Q: The target is the antitoxin Xre/MbcA/ParS-like toxin-binding domain-containing protein from Rhodobacterales.

Target sequence: MDDAERKIDEMTAELRARFENEFGDPAEMLAQPSLQPVLEALDPDYSELQKAAWLVAPCEDLDDEMPLRAVQKGEIDRVVLAAQQTRDITIG

Starting minibinder: MNREKLRKMAENYLTFLSSEVKRIAAESGDEDFYERAIGTIERKRERIEELLEEAEEDDDDEAERAVLVWLIHFVETAKKIIAEVKRRR

Folding the sequences together gives this model.
């Protein structure tokens, strides 16, 4: 258990570094005022990094459009509905 | 872009965490939780494997970035499963 947790911490640090190289600081991305309704709709158990990752990947519920781009086009309600689909009941 | 480096990282993460999540989820003693935990992890693993194939076939930078994103989801989901087993003890 502790060994797995240490490995997960190492993996998370590596993935965050790679994310920052591709997309910039997750915290700065999530601070944008236009995103706040979307962030409120996302699974509350998503980490900062996981929320940022969701925003920059093609989303099936948005016809493979990146949620961040859809928000930039003003399609907030559409992105909020897609964000609501992230809520996973598996973990509780 | 170094696809071989990305592939090796993804394979390492998928192999290690799939094994550890199965072992730890089984320790909960809750078969319904076990099945849900394995289901969500395997779904993400399959998606990552599909994206790796797409990245190689199409020489596609978008597929590479999608692998990164799905690895983040995969690792964070494994973390949540492990935390939930600990909470139940």
């Amino acid at each position: 258990m502790d060994d797995a947790e240490r490995k997960i911490d190492e993996m998370t640090a590596e993935l965050r570094a790679r994310f920052e190289n591709e997309f910039g600081d997750p915290a700065e991305m999530l601070a944008q005022p236009s995103l706040q309704p979307v962030l409120e709709a996302l699974d509350p158990d998503y980490s900062e990094l996981q929320k940022a990752a969701w925003l920059v990947a093609p989303c099936e519920d948005l016809d493979d459009e990146m949620p961040l781009r859809a928000v930039q086009k003003g399609e907030i309600d559409r992105v909020v509905l897609a964000a609501q689909q992230t809520r996973d009941i598996t973990i509780g | 872009m170094n696809r071989e480096k990305l592939r090796k990282m993804a394979e390492n993460y998928l192999t290690f965490l799939s094994s550890e999540v199965k072992r730890i989820a089984a320790e909960s003693g809750d078969e319904d939780f076990y099945e849900r935990a394995i289901g969500t992890i395997e779904r993400k693993r399959e998606r990552i494997e599909e994206l790796l194939e797409e990245a190689e076939e199409d020489d596609d930078d978008e597929a590479e970035r999608a692998v990164l994103v799905w690895l983040i989801h995969f690792v964070e989901t494994a973390k949540k499963i492990i935390a939930e087993v600990k909470r139940r003890r």

A: All structures and effects described here come from a structure prediction model, with no binding measurements behind them.

Q: What happens with F16M+H73M+T77F? Binder F16 rests against target A4, K7 and M11, H73 hydrogen-bonds to target Q50 and touches W54, and T77 grazes target Q50.

A: This mutant is a poorer predicted binder, so the start remains the template, meaning the best design so far. M16 loses target A4, M73 touches target Y46 and Q50 without the hydrogen bond or W54, and F77 reaches target I91. Losing two rings and a polar bond may outweigh the new packing, though the replacements cannot be judged separately.

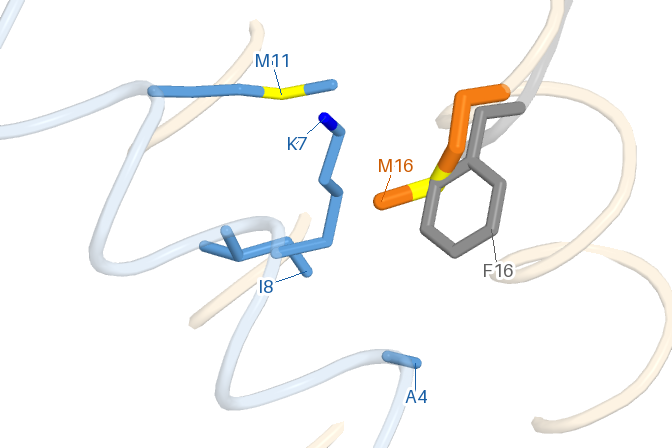
Binder F16M, with the old side chain gray, the new one orange, and target A4, K7, I8 and M11 blue. Only one of the repeated predictions is pictured each time, with dashes for its possible hydrogen bonds; the discussion ignores those that don't recur across predictions.

Q: What about I24K, where the isoleucine in binder helix 1 touches target M1?

A: Predicted binding is about the same, and the template stays. The lysine finds no lasting partner and several packing contacts elsewhere disappear, while binder K79 gains a hydrogen bond to target T12. Packing against the target's first residue seems dispensable.

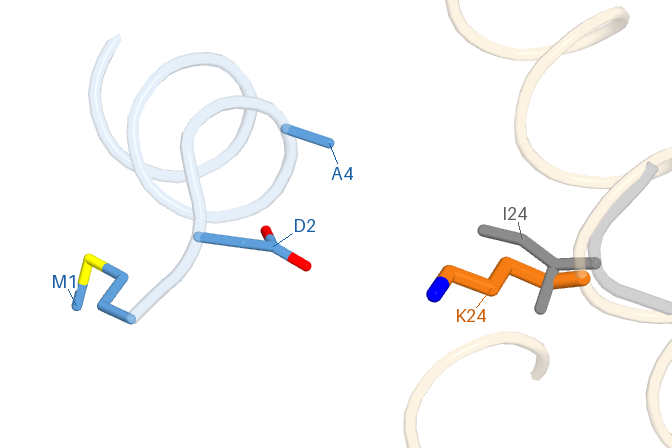
Binder I24K beside target M1, D2 and A4.

Q: And E20Q+T77S+R89N? The original residues only brush target A4, Q50 and M1, respectively.

A: Little change in binding is expected, and none is kept. Q20 settles against target A4, S77 and N89 have no stable contact, and binder K86 loses its packing with target E5. These positions probably contribute little to begin with.

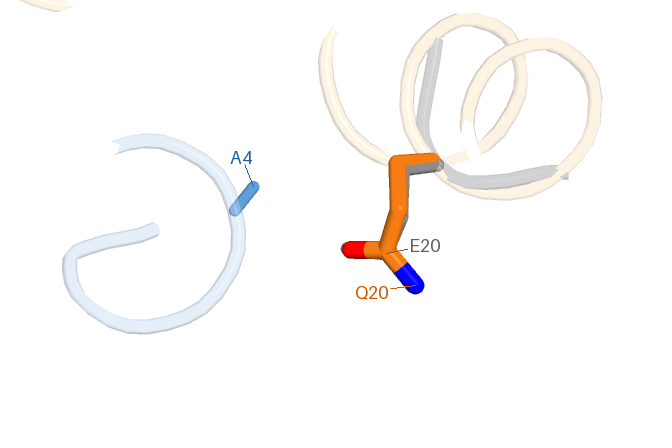
Binder E20Q with target A4.

Q: How does Y13L+E20T+L68F fare? In helix 1, Y13 covers target M11 and L15 and E20 skims target A4. In helix 3, L68 leans on target R18.

A: The combination is expected to hurt and is dropped. L13 keeps target M11 but loses L15, T20 still skims A4, and F68 spreads over target L15, R18 and F19. Binder V75 also shifts from target M11 to T12. The smaller residue at 13 may cover this nonpolar patch less well, or the ring at 68 may disturb the fit.

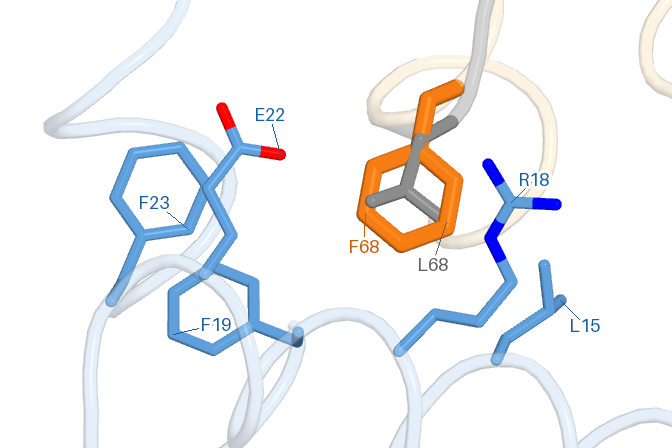
Binder L68F among target L15, R18, F19, E22 and F23.

Q: What of M9L+V69A+K80R? Binder M9 touches target R18, V69 meets target A53 and A57, and K80 lies against target D45 and I91.

A: The mutant is level with the template in predicted binding and is not adopted. L9 adds target E14, A69 sits on target V56 and A57, and R80 forms a salt bridge with target D43. Binder R47 and E62 also pair with target D64 and R69. Lost packing at target M1 and M11 may offset these gains.

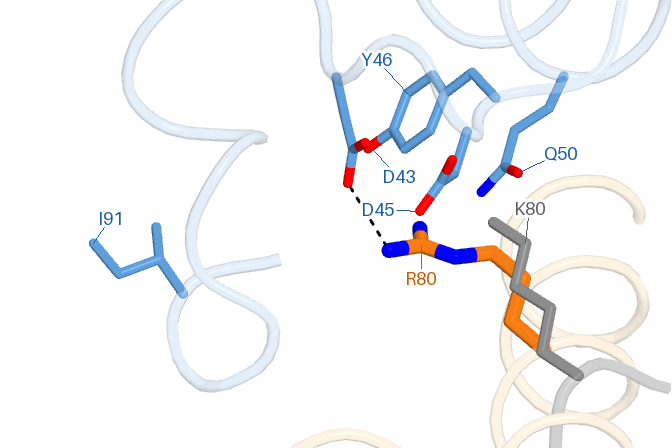
Binder K80R with target D43, D45, Y46, Q50 and I91.

Q: What does E20K+L71D+V75K do? E20 lightly touches target A4, while in helix 3, L71 contacts target L15 and V75 contacts target M11 and L15.

A: It is a far poorer predicted binder and is discarded. The binder cannot be placed reliably, so there are no new contacts to interpret. A likely cause is the charges at 71 and 75, which would have to shed water to lie against a hydrophobic surface.

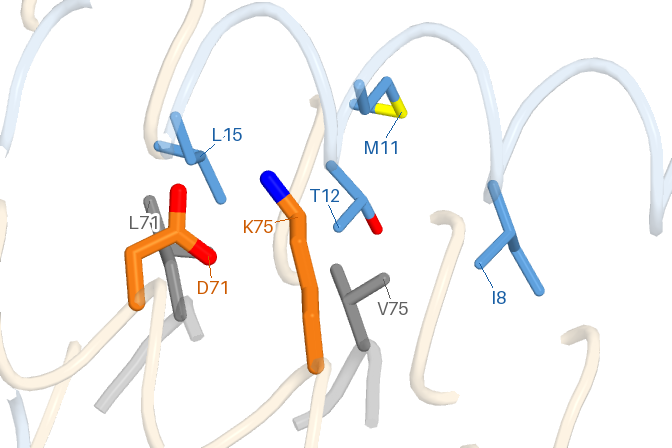
Binder V75K+L71D with target I8, M11, T12 and L15.

Q: And T40E, at a helix 2 position with no consistent target contact?

A: This is neutral for predicted binding, so the threonine stays. The longer glutamate reaches target I91, while binder K86 stops touching target M1. Neither contact appears to count for much.

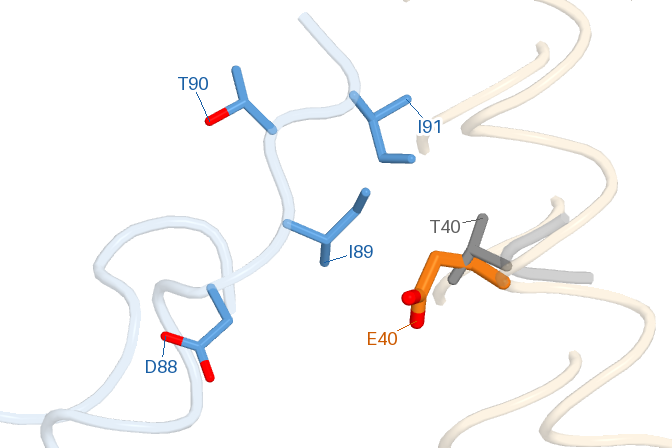
Binder T40E near target D88, I89, T90 and I91.

Q: What about L68V+V75F+I82L, all in helix 3? L68 touches target R18, V75 target M11 and L15, and I82 target M1 and E5.

A: These are expected to hurt greatly, and the template stands. F75 adds target I8, but V68 and L82 now only graze the target, and binder L17 loses target M11. The bulky ring may wedge the helices apart, although the other replacements could share the blame.

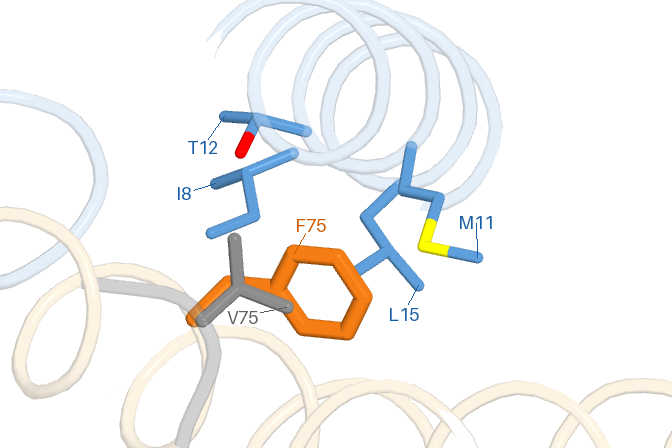
Binder V75F facing target I8, M11, T12 and L15.

Q: What happens with I72N alone? This helix 3 isoleucine sits among target L15, F19, L49 and A53.

A: The result is a much poorer predicted binder, so I72 is retained. Asparagine still touches target L15 and L49 but loses F19 and A53, and binder E76 loses its hydrogen bond to target S47. The pocket probably needs a nonpolar filling, since its side chains offer an amide no hydrogen bonds to replace those with water.

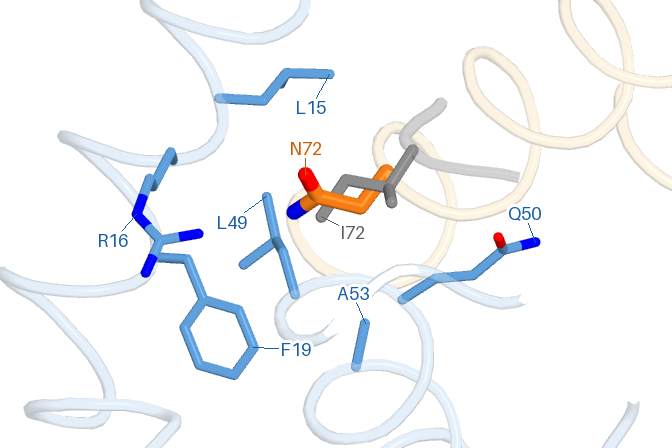
Binder I72N amid target L15, R16, F19, L49, Q50 and A53.

Q: How about M9V+H73V+V75F? M9 lies on target R18, H73 engages target Q50 and W54, and V75 meets target M11 and L15.

A: Predicted binding is far poorer, and the mutant is set aside. Neither new valine holds a target contact. F75 again adds target I8 while binder L17 again loses target M11. That repetition suggests crowding at 75, though shortening residues 9 and 73 may also be costly.

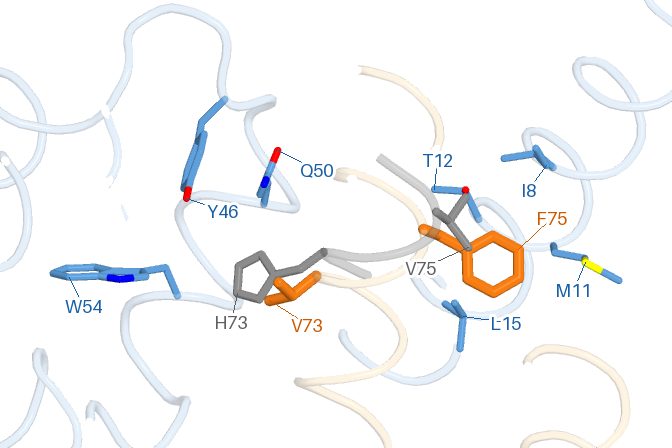
Binder V75F+H73V with target I8, M11, T12, L15, Y46, Q50 and W54.

Q: And L71Y+I72L+K79A? L71 touches target L15, I72 fills the neighboring pocket, and K79 lies along target I8.

A: This set is expected to hurt severely and is not kept. No dependable arrangement of the complex emerges, so contacts cannot explain it. Tyrosine may be too large or leucine differently shaped from what the pocket needs, but neither is tested alone.

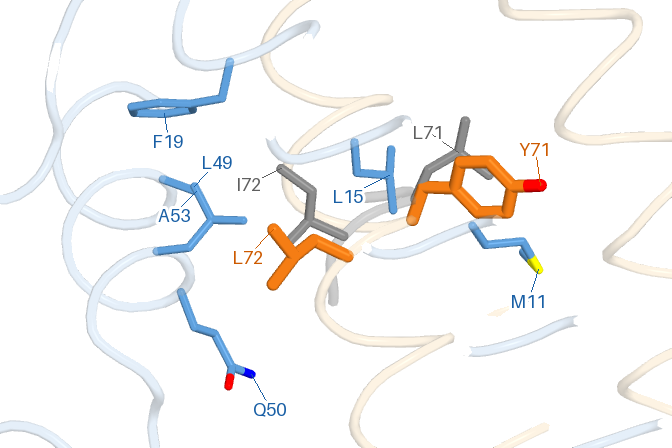
Binder I72L+L71Y with target M11, L15, F19, L49, Q50 and A53.

Q: What does E64L do? This helix 3 glutamate has no regular partner on the target.

A: It gives a better predicted binder, which becomes the template. L64 has no regular partner either, but binder M1 now touches target E22 and binder K5 touches target R18, while binder K86 loses target M1. The effect looks indirect. Leucine may steady the binder's helices, or removing a negative charge may suit this acidic target.

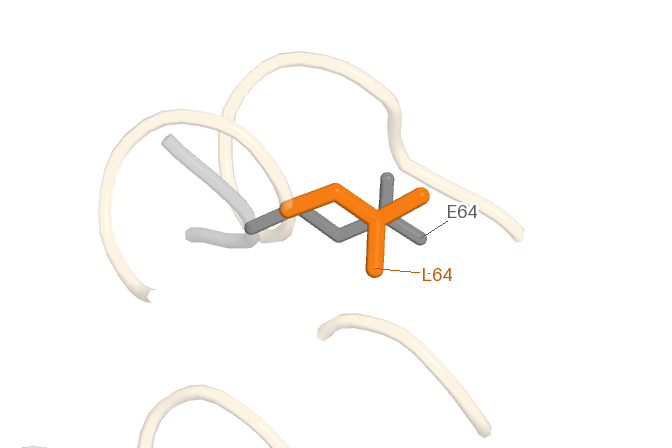
Binder E64L, with no target residue close enough to be drawn.

Q: On that template, what about L6F+F16Y+V69A? L6 has no settled target contact, F16 touches target K7 and M11, and V69 touches target A53 and A57.

A: Together they are expected to help, and all three enter the template. F6 reaches target R18 as binder K5 withdraws, Y16 keeps the same partners, and A69 adds target V56. Binder A66 now touches target P58, W70 hydrogen-bonds to that proline's backbone, and R47 pairs with target D64. Alanine may let helix 3 sit closer, but V69A also appears in an earlier neutral mutant, so credit belongs to the group.

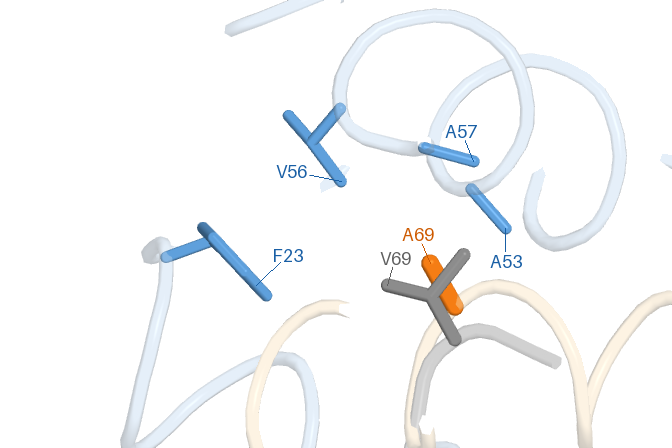
Binder V69A beside target F23, A53, V56 and A57.

Q: What of E76A? The glutamate in helix 3 hydrogen-bonds to target S47 and rests against Q50.

A: Expected binding hardly moves, and E76 stays. Alanine keeps target Q50 but cannot make the bond, and binder K80 loses its links to target D45 and Q50. New packing elsewhere, on target M11, L15 and T90, may compensate.

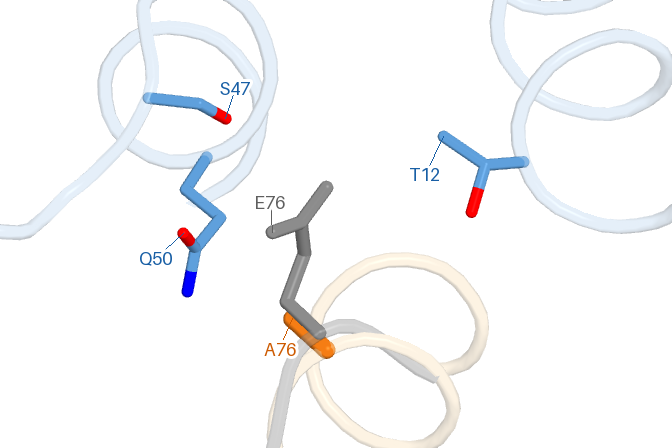
Binder E76A with target T12, S47 and Q50.

Q: And F33Y, where the helix 2 phenylalanine touches target I91?

A: The mutant is neither a better nor a poorer predicted binder, leaving the template unchanged. Tyrosine makes no persistent contact, and binder K80 loses its hydrogen bonds to target D45 and Q50, which again appear expendable.

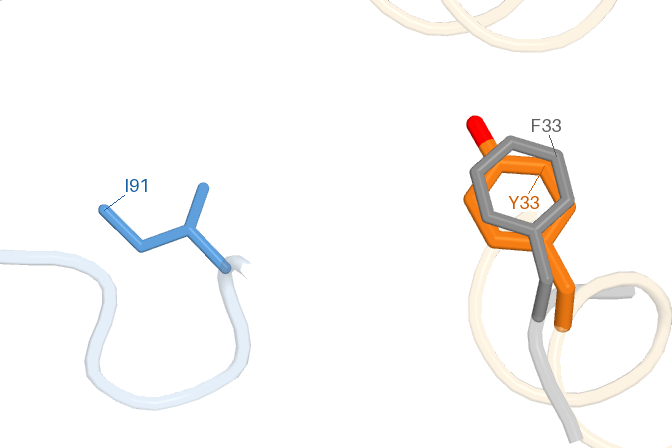
Binder F33Y with target I91.

Q: How does K5E+I24K+R43Y turn out? K5 brushes target R18, I24 touches target M1, and R43 in helix 2 has no stable target partner.

A: It makes no clear difference to predicted binding and is not carried forward. Binder E5 and K24 form salt bridges with target R18 and D2, and Y43 hydrogen-bonds to target E60, while some packing on target M1 and E14 is lost. Water competes for exposed polar groups, which may explain the lack of gain.

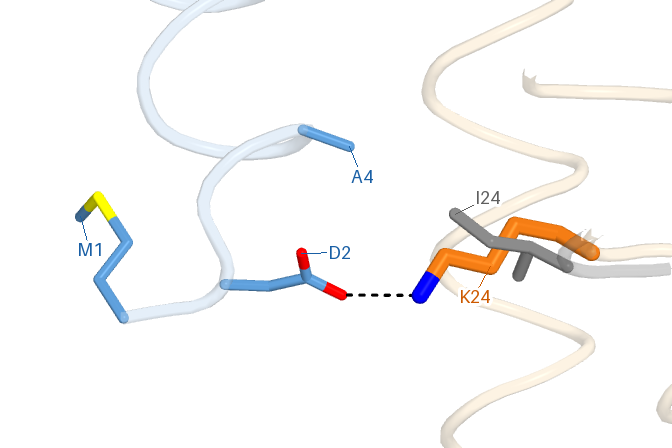
Binder I24K near target M1, D2 and A4.

Q: What about A66G, where the helix 3 alanine touches target P58?

A: Predicted binding stays much the same, and the template keeps alanine. Without the methyl group, glycine only skims the proline, so this contact is probably minor.

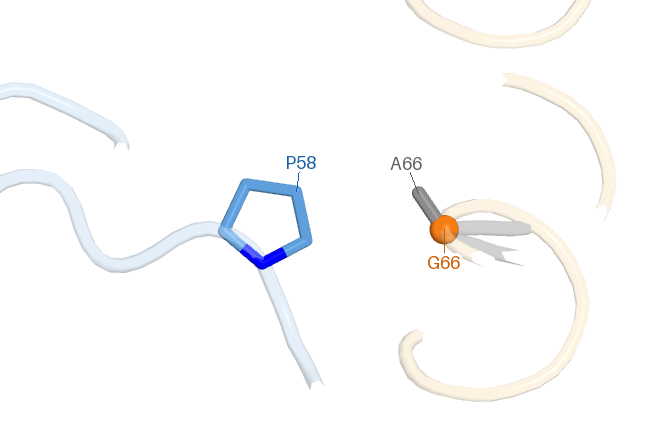
Binder A66G beside target P58.

Q: Which design is best overall, and what does this target want from a binder?

A: The best predicted binder is the start plus L6F+F16Y+E64L+V69A, and its interface is modelled with confidence.

Final sequence: MNREKFRKMAENYLTYLSSEVKRIAAESGDEDFYERAIGTIERKRERIEELLEEAEEDDDDEALRAVLAWLIHFVETAKKIIAEVKRRR

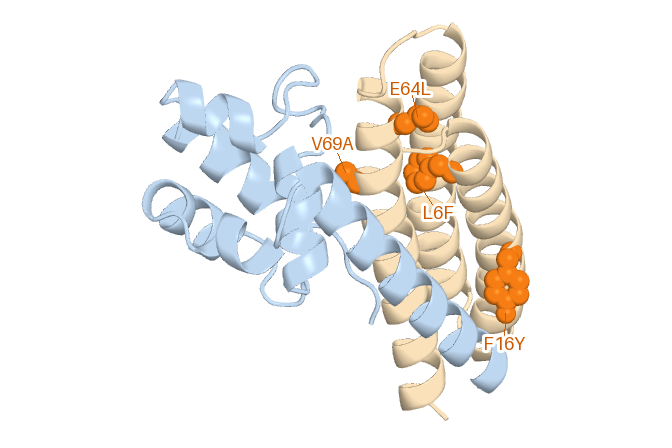
The whole final complex, with the target pale blue, the binder pale orange, and side chains that differ from the start as orange spheres.

The predictions favor a nonpolar face built from binder helices 1 and 3. The clearest requirement is a hydrophobic side chain at 72, here isoleucine, among target L15, F19, L49 and A53. Beside it, aliphatic L71 and compact V75 cover target L15, while binder Y13, Y16 and L17 gather around target M11. Binder H73 supplies a hydrogen bond to target Q50 and a ring against W54. Support for these neighbors comes only from contacts and combined replacements.

Around that core, the predictions favor leucine over glutamate at binder position 64, and aromatic residues at 6 and 16 together with a small one at 69. They disfavor asparagine at 72 and the combinations that put charge or large rings at 71 or 75, or that replace H73. Extra salt bridges at the rim bring no clear gain in predicted binding.